Biochemist: The target is an EthD domain-containing protein: MMVKLVAIYRKPEDIDAFDKHYFEVHGPLAEKMPGLIKMEVSKIYGTPMGESDLHLMAEMYFESKEALTEALSSSEGRAAGKDLRGFAGPIVSMHFAEVV

The starting nanobody, numbered sequentially rather than by an antibody scheme, is: ELQLVESGGGLVQAGGSLTVSCAASGDVLFIFVMGWSRQAPGKERELVAEIVSEDSIDYADTVKGRFTISRDNAKNTLYLQMNSLKPEDTAMYYCAADAFEFGRLGEHWGQGTQVTVSG

Modelled complex:
């Protein structure tokens, strides 16, 4: 059963600096995780009631819960986590989701 | 929640060796970075060593060549082998870990273990 690792980011203090680091450094590190099927990155541009306090959402797909756990426990997953701490720790949340 | 428990501290003579360890436990499955920091009386806490993987280790200049950090990822246990100890290494040694807990990235600290080096 396919699953996702979902990262959701609140608006950073400096959006241009965040985007530069994300797409030049963090994204490439995340793409190295073993078992990653695909990664979809979306910029959040609002809510039905106005502005959003969120900026970006990444969805990383894996074939199973076991594959996702292995990816996070790998050297590549830990390296992505360390990078995440450095540039976005206070503003990121991470979630596991099942594709139904 | 993540709990970090240090052990192995004690009194050792200058030039001696000591290994301290840190057991990580709790309902936190993914610990990305672990490390040791120390705080001597009257001083600020300083990073001693940090490990992501066997190929990604950083040491403070003051301990390079004398201290070795290692991590048993299967047991979520962190070690610091301290050789050629000096009186200035006397400090409370704290284990730290970066992990996701309840969807948020957090830094977690243990209560510390005392290392005292006498001349």
């Amino acid at each position: 059963m396919m699953v996702k690792l979902v990262a959701i980011y609140r608006k950073p203090e400096d959006i241009d600096a965040f985007d530069k680091h994300y797409f030049e450094v963090h994204g490439p590190l995340a793409e190295k995780m073993p078992g990653l099927i695909k990664m979809e990155v979306s910029k959040i541009y609002g809510t039905p009631m106005g502005e959003s306090d969120l900026h970006l959402m990444a969805e990383m797909y894996f074939e199973s819960k076991e594959a996702l756990t292995e990816a996070l426990s790998s050297s590549e997953g830990r390296a992505a986590g360390k990078d995440l701490r450095g540039f976005a720790g206070p503003i990121v949340s991470m979630h596991f989701a099942e594709v139904v | 929640e993540l709990q970090l428990v240090e052990s192995g501290g004690g009194l050792v003579q200058a030039g001696g060796s000591l290994t301290v360890s840190c057991a990580a436990s709790g309902d936190v499955l993914f610990i990305f970075v672990m490390g040791w920091s120390r705080q001597a009386p009257g001083k600020e806490r300083e990073l001693v060593a940090e490990i992501v993987s066997e190929d990604s280790i950083d040491y403070a200049d003051t301990v390079k060549g004398r201290f070795t950090i290692s991590r048993d990822n299967a047991k979520n246990t962190l070690y610091l082998q301290m050789n050629s100890l000096k009186p200035e290494d006397t400090a409370m040694y704290y284990c730290a870990a970066d992990a996701f807990e309840f969807g948020r990235l957090g830094e977690h600290w243990g209560q510390g273990t005392q290392v005292t080096v006498s001349g």

Structural biologist: All the structures and outcomes here are computed predictions, untested by experiment.

Biochemist: Does the binder gain or lose affinity with asparagine in place of Ser56?

Structural biologist: It is predicted to gain, and becomes our reference. In CDR2, serine grazes the target's Lys82, while asparagine also brushes Ala79. Such light contacts offer little explanation.

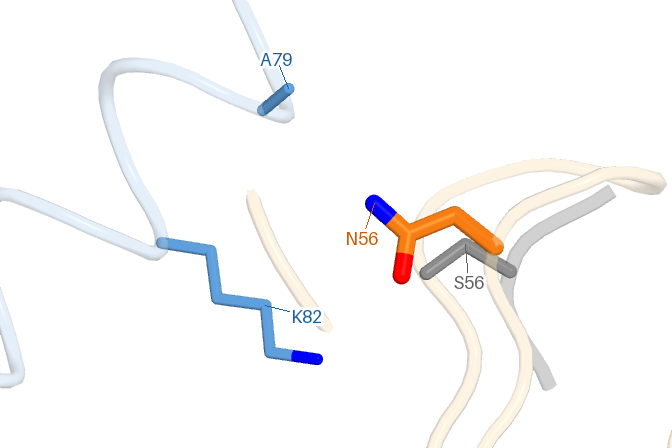
Asparagine (orange) in place of Ser56 (gray), with target Ala79 and Lys82 (blue). Only one of the repeated predictions is pictured each time, with dashes for its possible hydrogen bonds; only those that persist from model to model count as bonds in the text.

Biochemist: Should tyrosine in place of Val33, with phenylalanine in place of Leu105, bind worse than the reference?

Structural biologist: Yes, worse in the prediction, so neither stays. Val33 in CDR1 rests against target Lys82, and Leu105 in CDR3 against Arg85 and Gly89. The rings may crowd the interface, but this candidate cannot be placed reliably, and neither change can be singled out.

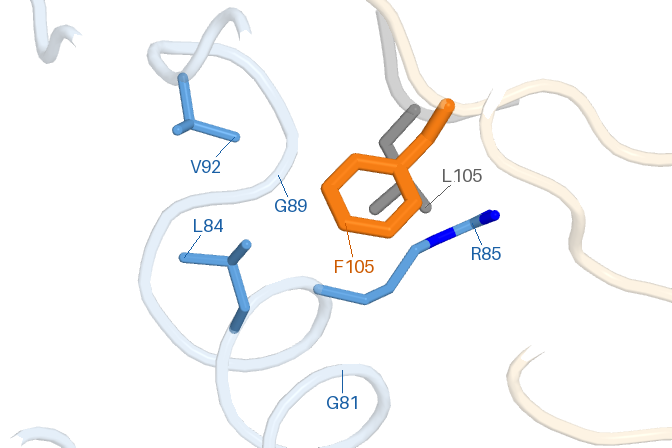
Phenylalanine in place of Leu105, with target Leu84, Arg85 and Gly89.

Biochemist: What would you anticipate from glutamate in place of Asp58?

Structural biologist: Essentially unchanged predicted binding, so Asp58 stays. Either acid forms a salt bridge from CDR2 to target Lys82, suggesting that length matters little here.

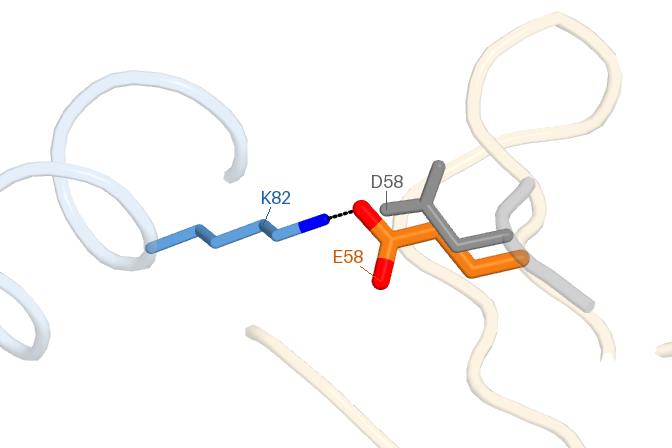
Glutamate in place of Asp58, with target Lys82.

Biochemist: Does glutamate in place of Val52 make the association less stable?

Structural biologist: Yes, far less stable as modelled, so valine remains. This CDR2 residue lies against target Arg78 and Lys82, with a backbone hydrogen bond to Arg78. Glutamate yields no trustworthy arrangement. Those neighbours are positive, but probably present their hydrocarbon stems here.

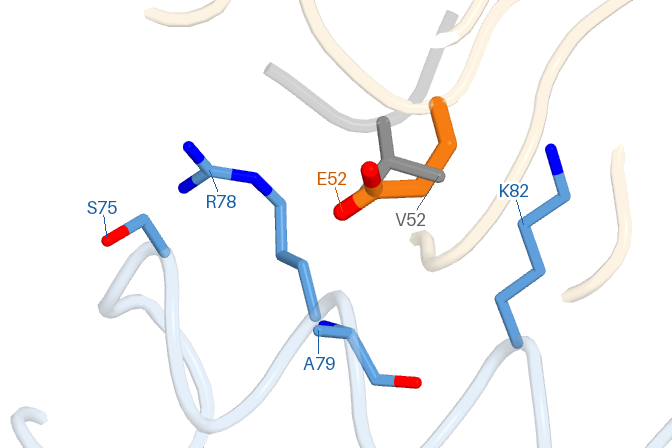
Glutamate in place of Val52, with target Arg78, Ala79 and Lys82.

Biochemist: Is affinity gained or lost with isoleucine in place of Leu105?

Structural biologist: A gain is predicted, making this the reference. Isoleucine keeps target Arg85 and trades Gly89 for Leu84, so its earlier branching may suit the helix. Elsewhere, binder Phe32 reaches Arg85, and binder Leu29 gains contact with target Thr69 and a backbone hydrogen bond to Ser73.

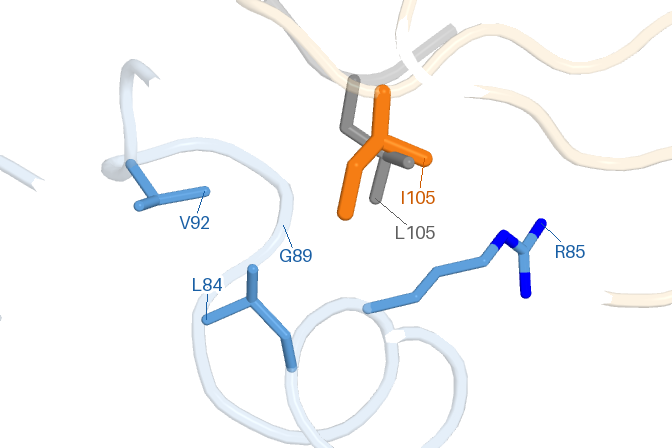
Isoleucine in place of Leu105, with target Leu84, Arg85 and Gly89.

Biochemist: Should a candidate with isoleucine in place of Leu29 bind worse?

Structural biologist: Yes, it is expected to, so leucine stays. This CDR1 position loses its hold on target Thr69 and Ser73, and binder Phe32 loses Arg85. Branching beside the backbone may shift the loop.

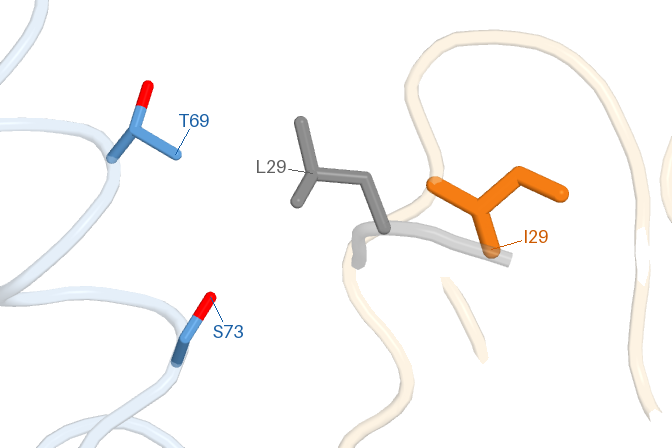
Isoleucine in place of Leu29, with target Thr69 and Ser73.

Biochemist: What do you expect from phenylalanine in place of Ile105?

Structural biologist: A decline in predicted binding, so we keep isoleucine. The ring adds target Gly89 and Val92 to Leu84 and Arg85, while binder Leu29 loses its bond to Ser73. Touching more residues need not mean fitting better.

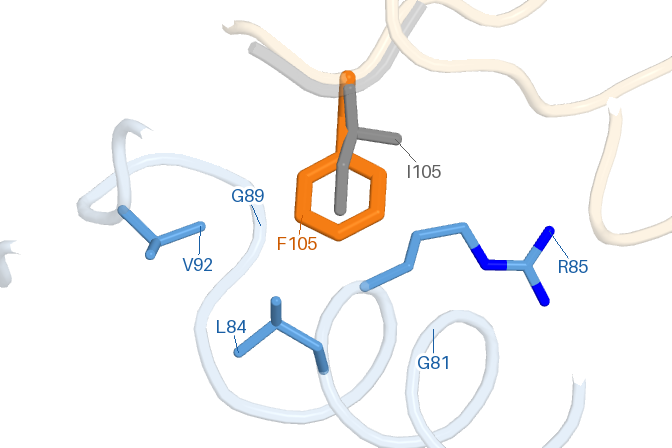
Phenylalanine in place of Ile105, with target Leu84, Arg85, Gly89 and Val92.

Biochemist: Does lysine in place of Gly106 destabilize the complex?

Structural biologist: No, the modelled association is more stable, and this becomes the reference. Neither residue at this CDR3 position touches the target steadily, and binder Leu29 loses its bond to target Ser73, so the contacts don't explain the gain.

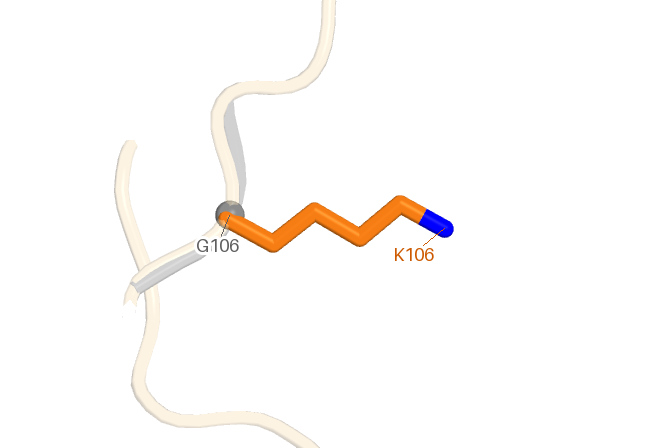
Lysine in place of Gly106, with no target residue close enough to draw.

Biochemist: Does tyrosine in place of Phe32 raise or lower affinity?

Structural biologist: It lowers predicted affinity sharply, so phenylalanine stays. This CDR1 ring lies across target Arg78, Gly81, Lys82 and Arg85, whereas tyrosine retains only Gly81. Glycine leaves a hollow on a helix, and this one may lack room for the added hydroxyl.

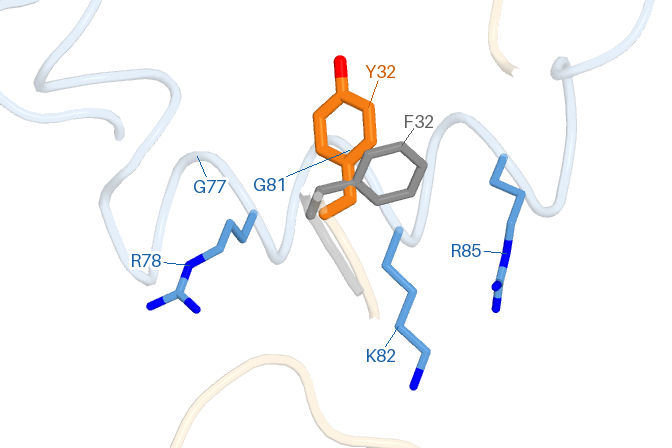
Tyrosine in place of Phe32, with target Arg78, Gly81, Lys82 and Arg85.

Biochemist: Would glycine in place of Phe102 bind worse than the reference?

Structural biologist: No, it is predicted to bind better, and we carry it forward. Neither residue makes lasting target contact. Glycine might let CDR3 bend more comfortably, but the contacts give no answer.

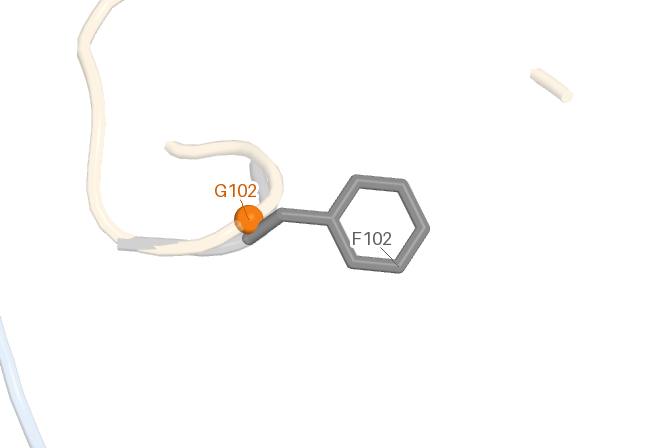
Glycine in place of Phe102, with no target residue near enough to show.

Biochemist: What would you anticipate from aspartate in place of Glu50, plus glutamine in place of Gly103?

Structural biologist: About the same computed binding, so the reference stands. In CDR2, Glu50 forms salt bridges with target Lys82 and Arg85; the shorter aspartate reaches only Lys82. In CDR3, glutamine keeps the backbone hydrogen bond to target Met94 and adds contact with Ser93 and His95.

Elsewhere, binder Arg104 gains a hydrogen bond to the backbone of target Gly89, while binder Ile105 and Glu107 meet Gly81 and Arg85, respectively. However, binder Leu29 loses Thr69, and binder Phe32 loses Lys82 and Arg85. The gains and losses may cancel.

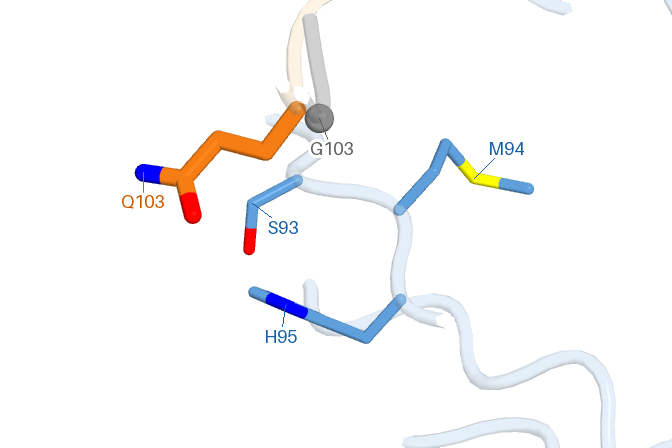
Glutamine in place of Gly103, with target Ser93, Met94 and His95.

Biochemist: Is association less stable with asparagine in place of Asp98 and methionine in place of Arg104?

Structural biologist: No, it is predicted to be more stable, so both CDR3 changes join the reference. Asparagine still leans on target Arg85 but gives up the salt bridge. Methionine has no steady contact, shedding arginine's hydrogen bond to the backbone of target Val92 and its like-charge encounter with target Arg10. Reduced repulsion may help, though this candidate cannot separate the changes.

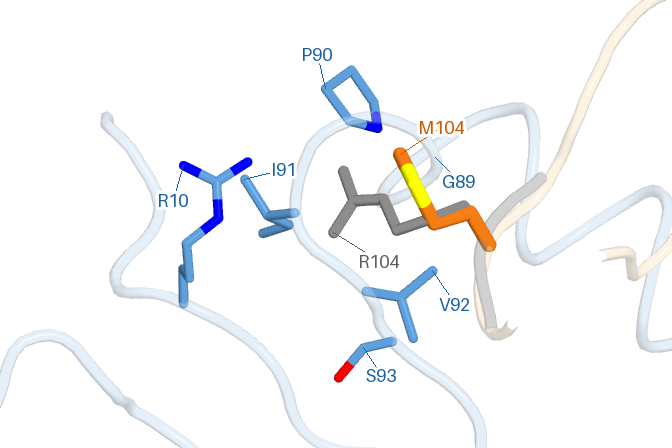
Methionine in place of Arg104, with target Arg10 and Val92.

Biochemist: Does affinity rise or fall with serine in place of Phe32 and methionine in place of Asn56?

Structural biologist: Predicted affinity falls steeply, and neither is kept. Phe32 covers the target helix around Gly81, while Asn56 only skims Ala79 and Lys82. Losing the ring is a plausible cause, but the changes come together and give no dependable structure.

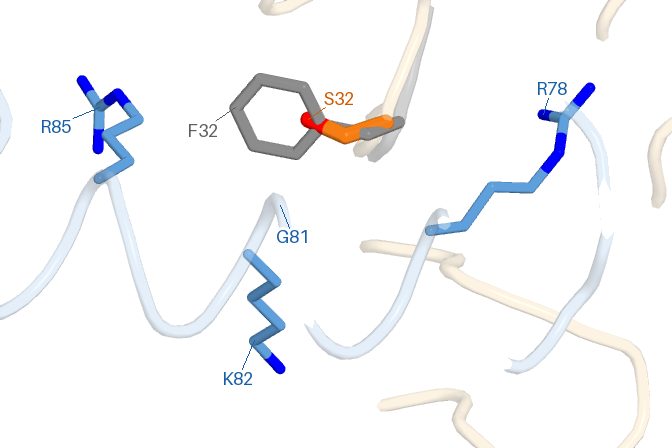
Serine in place of Phe32, with target Arg78, Gly81, Lys82 and Arg85.

Biochemist: Should aspartate in place of Asn98 bind worse?

Structural biologist: Yes, weaker binding is predicted, so asparagine remains. Aspartate keeps the contact with target Arg85 and restores the salt bridge, while binder Phe100 shifts from target Leu72 to Leu84. This isolates a benefit from asparagine; perhaps the bridge doesn't repay the cost of stripping water from a charge.

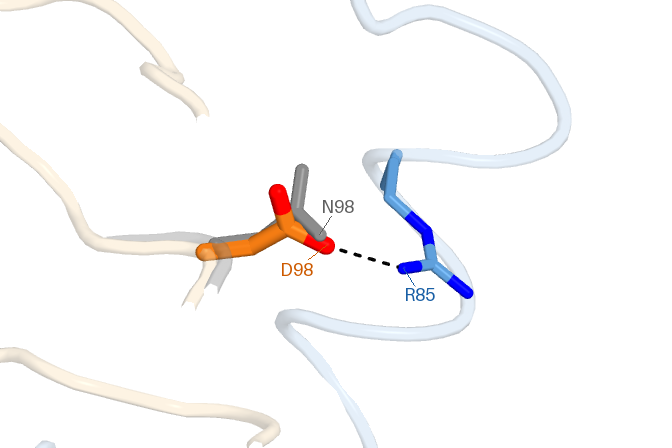
Aspartate in place of Asn98, with target Arg85.

Biochemist: What outcome do you foresee for methionine in place of Val52?

Structural biologist: A large predicted decline, so valine stays. Methionine preserves the backbone bond to target Arg78 and the packing against Arg78 and Lys82, but loses Ala79. Binder Ser53 picks up target Ser75, while binder Phe100 leaves Leu72. The longer chain may nudge the binder out of position.

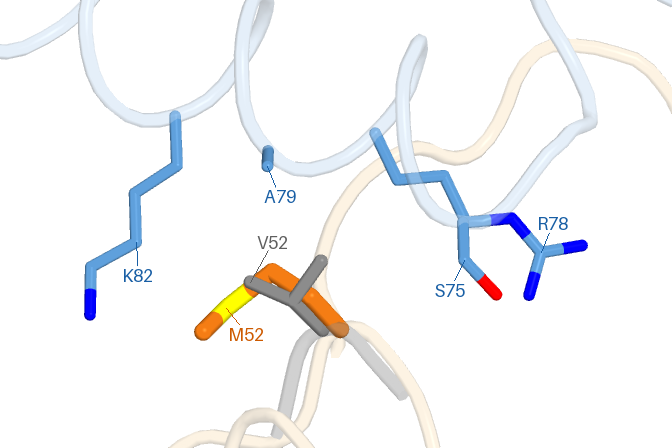
Methionine in place of Val52, with target Ser75, Arg78, Ala79 and Lys82.

Biochemist: Does leucine in place of Gly103 make the association less stable?

Structural biologist: Yes, less stable as computed, so glycine stays. Leucine retains the backbone bond to target Met94 and adds contact with His95, which leaves the loss unexplained.

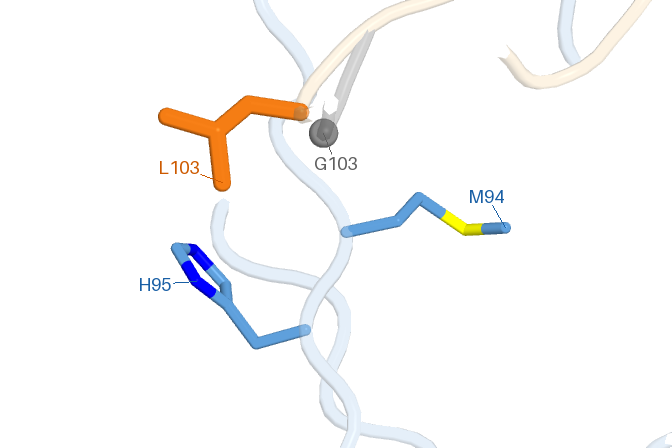
Leucine in place of Gly103, with target Met94 and His95.

Biochemist: Which candidate ranks best overall?

Structural biologist: The one carrying Asn56, Asn98, Gly102, Met104, Ile105 and Lys106. It has a confidently modelled interface and is predicted to bind far better than the start: ELQLVESGGGLVQAGGSLTVSCAASGDVLFIFVMGWSRQAPGKERELVAEIVSEDNIDYADTVKGRFTISRDNAKNTLYLQMNSLKPEDTAMYYCAANAFEGGMIKEHWGQGTQVTVSG

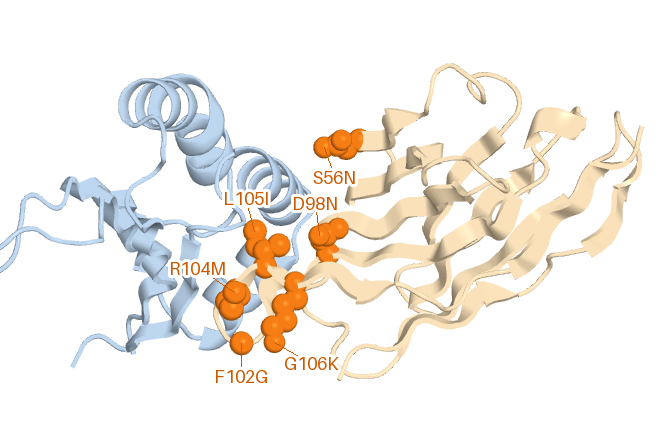
The final complex, with the target pale blue, the binder pale orange and side chains that differ from the start as orange spheres.

Biochemist: What does this target want from a binder?

Structural biologist: The predictions favor closely fitting nonpolar side chains along the target helix from Arg78 to Arg85: the binder's Phe32 ring, compact Val52 and branched Ile105. The binder's acidic Glu50 and Asp58 pair with that helix's positive charges, but neutral asparagine is preferred at 98. Binder Leu29, Phe30 and Phe100 extend the packing toward target Thr69, Leu72, Met94 and Phe96, while binder Gly103 bonds to the strand backbone at Met94. Glycine at 102 and lysine at 106 are favored without steady contact.

In the binder, the predictions argue against tyrosine at 32, glutamate or methionine at 52, phenylalanine at 105, isoleucine at 29 and leucine at 103. Positive charge near target Arg10 may also be worth avoiding, and an extra contact or salt bridge is not by itself a reason to keep a change.